Client: The site that interests me has an arginine on a helix, surrounded by isoleucines and valines. It belongs to KhpA, an RNA-binding protein from Bacillales.

The target sequence is: MKTLLETIVRSLVDHPECVVIRETEQQQSITYAIALHHEDVGKVIGKNGRMIQAIRTVVQAANESKKRIDVRIEE

My starting binder is a 125-residue nanobody: EVQLVESGGGLVQPGGSLTLSCAASGFTVSDYKNAWYRQAPGKKRELVAGINRAGSTEYMDSVKGRFTISRDNAKNSVYLQMNSLRAEDTAVYYCATIFQFGSFGEGFTIELGLWGQGTLVTVSS

Predicted starting complex, target first:
């Protein structure tokens, strides 16, 4: 999951070297905290939120765990 | 391009007023929760005011009755009217839009914030 998110996010941004993903696993959830360059946040969101919704769909389809997945952008 | 741009900051005397503006591009502000945050030197960023999709507002206790958050959908903009300004209101003010996807019972949620670059408000004699 983490590698999938890294690959997707790095392909969308102008500063892929700034992309860092932290994974935190809890009993009911896994949280992915994504750090990226401030100027790239809008590229990950996409017009009308369409890019981040597409990312959600792909990650949800690839998720084989029983746990809830939470994704956050760190600033 | 998806972004927020703040304006309207400046130097103002105690008791004065200032209107902050936040122009959004690439999305409709009323589809999401919008908020103003501030960060004073040496302090953590704190929520000042928020407005949800339905138009309901919330304020931190120290600004209630002095500050008003609003939206203008025709201009795709969010505002913060600041009245009766005090020295402790001095900070960099940030506009934020919270993009949240996922619902109760789903196995996946995403939440992320889009932030502007900030606008400095200085309240000083």
């Amino acid at each position: 999951m983490k590698t999938l998110l890294e690959t997707i996010v790095r392909s969308l941004v102008d500063h892929p070297e700034c992309v860092v993903i932290r994974e935190t696993e809890q009993q009911q959830s896994i949280t992915y905290a994504i750090a990226l360059h401030h100027e790239d946040v809008g590229k990950v969101i996409g017009k009308n939120g369409r890019m981040i919704q597409a990312i959600r769909t792909v990650v949800q389809a690839a998720n084989e765990s029983k746990k809830r997945i939470d994704v956050r952008i760190e600033e | 391009e998806v972004q927020l741009v703040e304006s309207g900051g400046g130097l103002v005397q105690p008791g004065g007023s200032l209107t902050l503006s936040c122009a959004a591009s690439g999305f409709t502000v009323s589809d999401y929760k919008n908020a103003w945050y501030r960060q004073a030197p040496g302090k953590k960023r704190e929520l000042v005011a928020g407005i949800n999709r339905a138009g309901s507002t919330e304020y931190m206790d120290s600004v209630k009755g002095r500050f008003t958050i609003s939206r203008d959908n025709a201009k795709n903009s969010v505002y913060l009217q600041m009245n009766s300004l005090r020295a402790e209101d001095t900070a960099v003010y940030y506009c934020a839009t919270i993009f949240q996807f996922g619902s109760f019972g789903e196995g996946f949620t995403i939440e992320l914030g889009l932030w502007g670059q900030g606008t400095l408000v200085t309240v000083s004699s």

Consultant: Every structure and outcome we discuss is a prediction, with no measurement behind it. Residues are numbered sequentially along each chain, without an antibody scheme. Each variant is compared with the template, meaning the best design so far.

Client: What happens to binding when the nanobody carries Y32->G in CDR1, with G102->Y and L112->I in CDR3?

Consultant: Predicted binding deteriorates, so the starting design remains the template. The edits remove one aromatic ring, add another and reshape an aliphatic side chain. Neither design has a reliable placement on the target, so contacts cannot explain the decline.

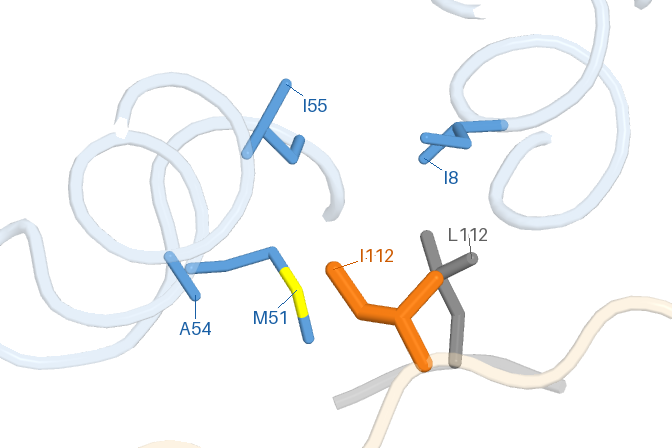
L112->I near target I8, M51, A54 and I55, with the template laid onto the variant's pose, the old side chain gray, the new one orange and target residues blue. The close-ups each come from a single predicted structure, whose polar contacts are dashed; the text counts only contacts that most of the models share.

Client: Does F101->V, in CDR3, weaken the interaction?

Consultant: No, the modelled interaction is essentially unaffected, and the edit is not kept. With either the ring or the smaller valine, it remains uncertain how the binder sits.

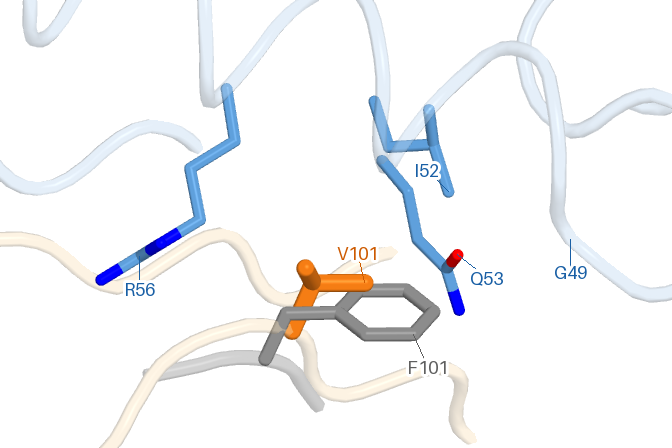
F101->V with target G49, I52, Q53 and R56.

Client: Does a variant with F99->Q, T109->V and L114->D bind less or more avidly than the template?

Consultant: Less avidly, by prediction, so the template stands. Two hydrophobic CDR3 residues turn polar or charged, and a threonine loses its hydroxyl. There is still no trustworthy pose, and no single edit can be blamed.

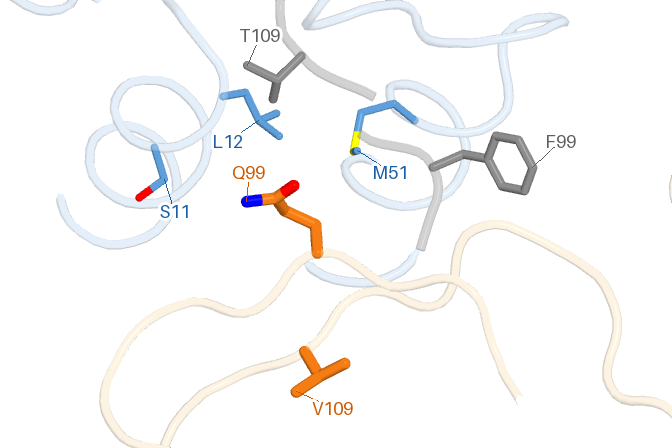
T109->V and F99->Q near target S11, L12 and M51, with the template laid onto the variant's pose.

Client: What happens if we go with F108->M?

Consultant: Predicted binding is roughly unchanged, so we leave it out. The variant does have a defined pose, which the template lacks. Its CDR3 methionine lies against target R56, V59, Q60, I69 and V71, where a helix meets a strand, and its backbone hydrogen-bonds to R56. Those contacts alone bring no clear advantage.

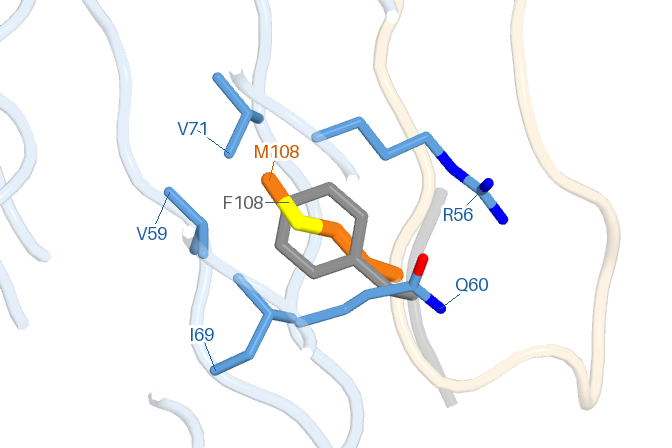
F108->M with target R56, V59, Q60, I69 and V71.

Client: Is I110->E deleterious to binding?

Consultant: Yes, it is predicted to be deleterious, and we drop it. A hydrophobic CDR3 side chain becomes an acid, which is generally costly to bury. With neither design placed reliably, though, I cannot point to a lost contact.

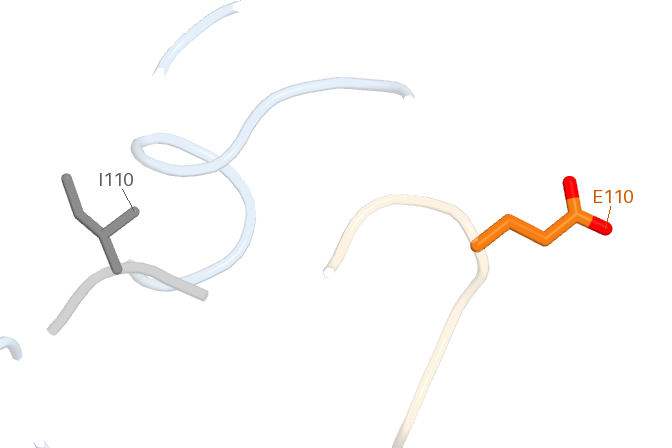
I110->E, with the template laid onto the variant's pose and no target residue close enough to draw.

Client: Is complex formation favoured or disfavoured by F108->V?

Consultant: Strongly favoured in the prediction, and this variant becomes the template. Where the phenylalanine design has no settled placement, binder V108 nestles against target R56, V59, Q60 and I69, with a backbone hydrogen bond to R56.

Methionine reaches the same residues without the benefit, so shape probably matters. Valine is compact and branches at its beta carbon, which favours an extended backbone. It may fit here more easily than a bulky ring or a long, flexible chain.

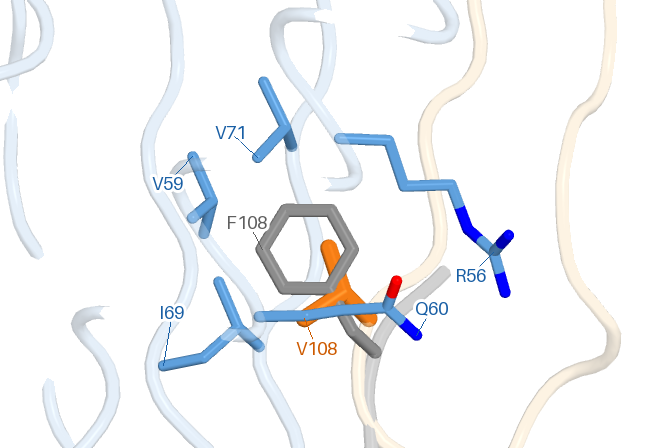
F108->V with target R56, V59, Q60, I69 and V71.

Client: What happens to binding when this new template carries F101->V?

Consultant: Predicted binding improves, and the edit is carried forward. Binder F101 rests on target I52 and Q53; the valine keeps both and adds R56. Nearby, binder I110 gains target I55, and binder L112 gains target V44 and I52. In exchange, binder V2 loses target I45, binder W115 loses target E75, and binder E111 loses its backbone hydrogen bond with target I73.

The smaller residue may let the loop settle against the helix. The same edit is neutral in the starting design, so its value appears to depend on V108.

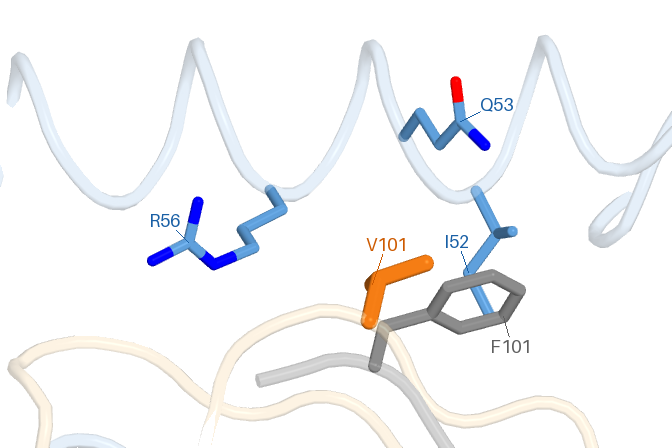
F101->V with target I52, Q53 and R56.

Client: Do G107->Y, L112->T and G113->Y, all in CDR3, weaken the interaction?

Consultant: Yes, the modelled interaction weakens greatly, so the template stays. Binder position 107 keeps its backbone hydrogen bond with target I69. Binder L112 touches target V44, I45, I52, R72 and I73, whereas threonine retains only I45 and I73. Binder G113 grazes target V41 and I73, and tyrosine there only brushes V41. Binder V2 also loses target G46, and binder L114 loses target V41.

A hydroxyl in a greasy patch or a ring crowding the loop could each be responsible, but this variant cannot separate them.

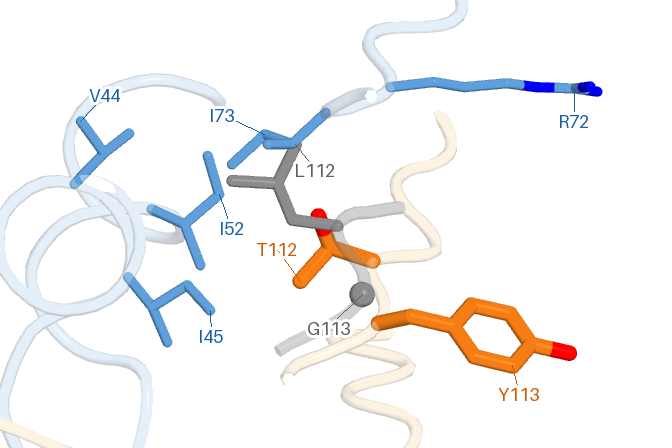
L112->T and G113->Y with target V44, I45, I52, R72 and I73.

Client: Does a variant with E106->D, G107->Y and L112->V bind less or more avidly?

Consultant: More avidly, by prediction, and all three edits enter the template. Binder E106 only skims target R56, while the shorter aspartate forms a salt bridge with it. Y107 preserves the backbone bond with target I69. V112 gives up target V44 and R72 but stays against I45, I52 and I73.

Elsewhere, binder T109 gains a hydrogen bond to target D70, binder E111 recovers its backbone bond with target I73, and binder V2 returns to target I45. The loop seems to align better along the target's strand, though this comparison credits no single edit.

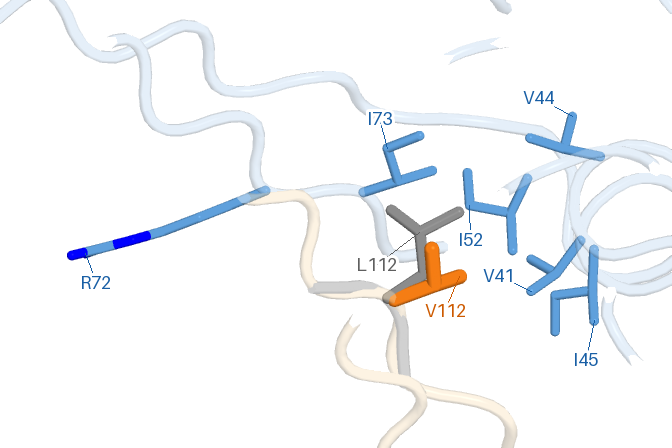
L112->V with target V41, V44, I45, I52, R72 and I73.

Client: What happens if we go with D106->E?

Consultant: Nothing really; predicted binding is about level, and D106 stays. In this setting either acid forms the salt bridge with target R56, so charge appears to matter more than length. Binder G113 loses its backbone hydrogen bond with target I73 at no evident cost.

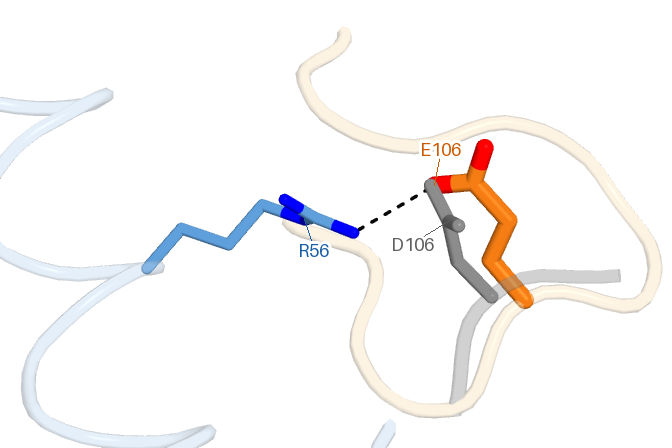
D106->E with target R56.

Client: Is the combination of V29->I, F99->G and V101->S deleterious?

Consultant: Yes, it is predicted to be severely deleterious, and we keep none of it. In the template, V29 in CDR1 has no persistent target contact, F99 lies on target I45, and V101 lies on target I52, Q53 and R56. The variant has no dependable pose. Stripping two hydrophobic contacts from CDR3 is a plausible cause, although an effect of I29 cannot be excluded.

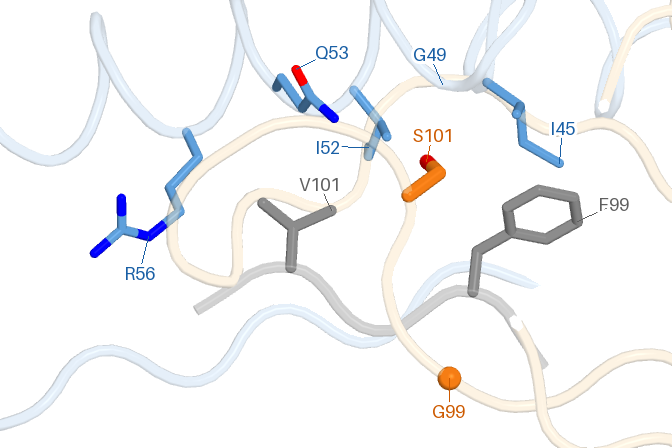
V101->S and F99->G with target I45, G49, I52, Q53 and R56, the variant laid onto the template's pose.

Client: Is complex formation favoured or disfavoured by V112->L?

Consultant: Strongly disfavoured in the prediction, so V112 stays. Leucine touches the same target I45, I52 and I73 and even adds V44, while binder G113 loses its backbone bond with target I73. That bond also disappears harmlessly with D106->E, so the contacts do not fully explain the drop.

This single edit does show that valine matters here. My inference is that its short, branched shape fills the patch while letting the neighbouring backbone lie comfortably.

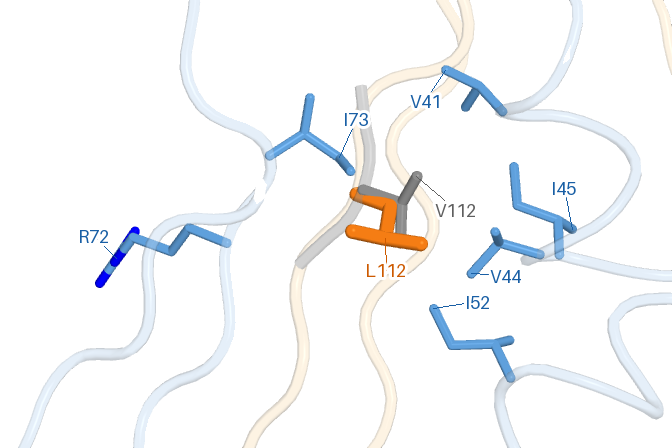
V112->L with target V41, V44, I45, I52, R72 and I73.

Client: What happens to binding when the binder carries Y107->Q?

Consultant: Binding is expected to stay level, and the template keeps Y107. Glutamine makes the same backbone hydrogen bond with target I69 as tyrosine and glycine do. This position seems to contribute mainly through its main chain.

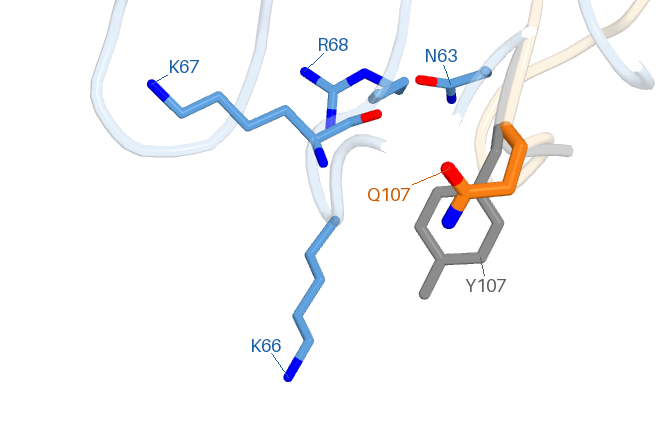
Y107->Q with target N63, K66, K67 and R68.

Client: Does D106->G weaken the interaction?

Consultant: Yes, the modelled interaction is much weaker, and the edit is rejected. The salt bridge with target R56 disappears, glycine makes no lasting contact, and the binder shifts on the target. Since glutamate is tolerated, losing the negative charge is the likely cause, though glycine's flexibility may add to it.

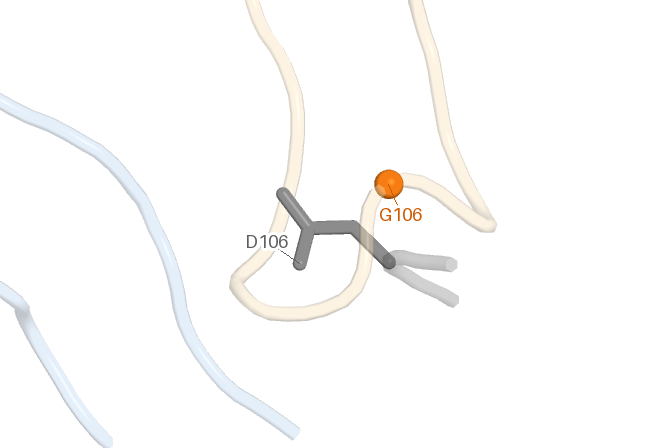
D106->G, with the template laid onto the variant's pose and no target residue close enough to draw.

Client: Does the L114->I variant bind less or more avidly than the template?

Consultant: Far less avidly, by prediction, so L114 stays. This leucine at the end of CDR3 sits against target V41 and I45, whereas isoleucine holds no consistent contact. In the binder's framework, V2 loses target G46 and W115 loses target E75. The two side chains are isomers, so the difference probably lies in branching: leucine forks farther from the backbone, which may suit the reach to this helix.

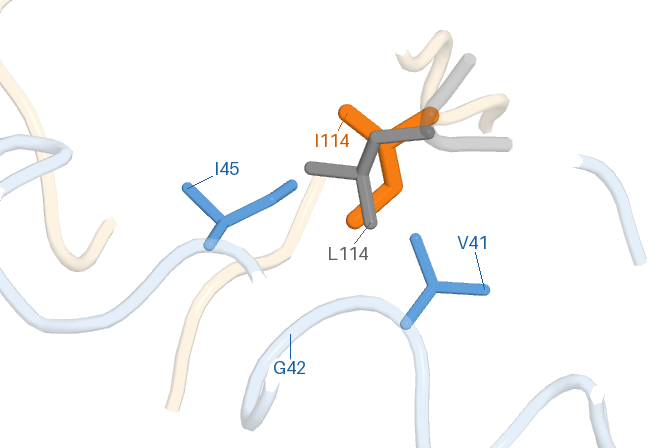
L114->I with target V41, G42 and I45.

Client: What happens if we go with I110->P?

Consultant: Predicted binding gets much weaker, and the template is unchanged. Binder I110 sits among target I52, I55, R56 and V71; with proline, the binder's placement becomes uncertain. Proline probably fills that space poorly, and its ring may distort the backbone between binder T109 and E111, which both pair with the target's strand.

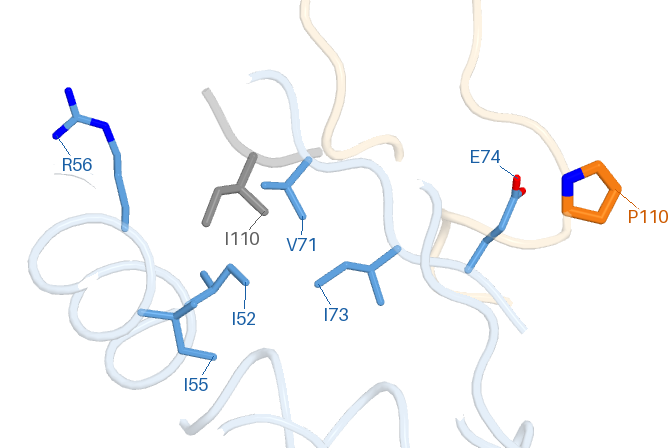
I110->P with target I52, I55, R56, V71, I73 and E74, the variant laid onto the template's pose.

Client: Which design is best overall?

Consultant: The current template, which carries F101->V, E106->D, G107->Y, F108->V and L112->V. Its predicted binding is far better than the starting design's, and its interface is modelled with confidence.

Its sequence is: EVQLVESGGGLVQPGGSLTLSCAASGFTVSDYKNAWYRQAPGKKRELVAGINRAGSTEYMDSVKGRFTISRDNAKNSVYLQMNSLRAEDTAVYYCATIFQVGSFGDYVTIEVGLWGQGTLVTVSS

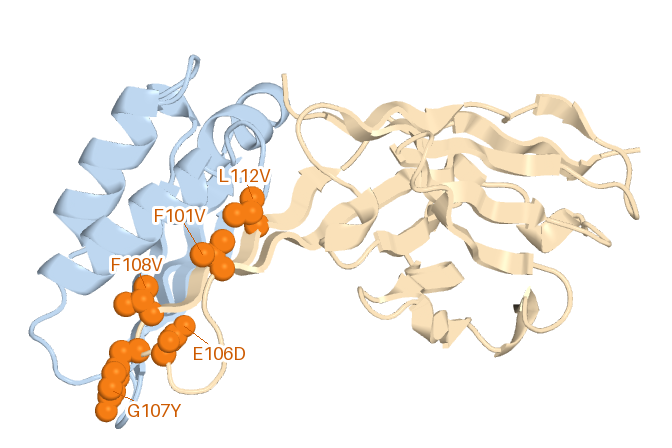
The whole final complex, with the target pale blue, the binder pale orange and side chains that differ from the start as orange spheres.

Client: So what does this target want from a binder?

Consultant: The predictions favour an extended CDR3 running along the target's strand, with binder Y107, T109, E111 and G113 making backbone hydrogen bonds to target I69, V71 and I73. The alternating side chains between and just after them meet the hydrophobic surface of the helices and strand, and shape counts: valine at 108, isoleucine at 110, valine at 112 and leucine at 114.

They also favour an acid at binder position 106, either aspartate or glutamate, to pair with target R56, and valine at 101 once V108 is present. Binder F99, V2, G26 and W115 add contacts that no variant tests individually, while position 107 accepts tyrosine or glutamine.

The predictions argue against phenylalanine or methionine at 108, proline or glutamate at 110, leucine at 112, isoleucine at 114 and glycine at 106. Polar replacements at the other hydrophobic contacts, and a bulky residue at 113, are also suspect, though they appear only in combined edits.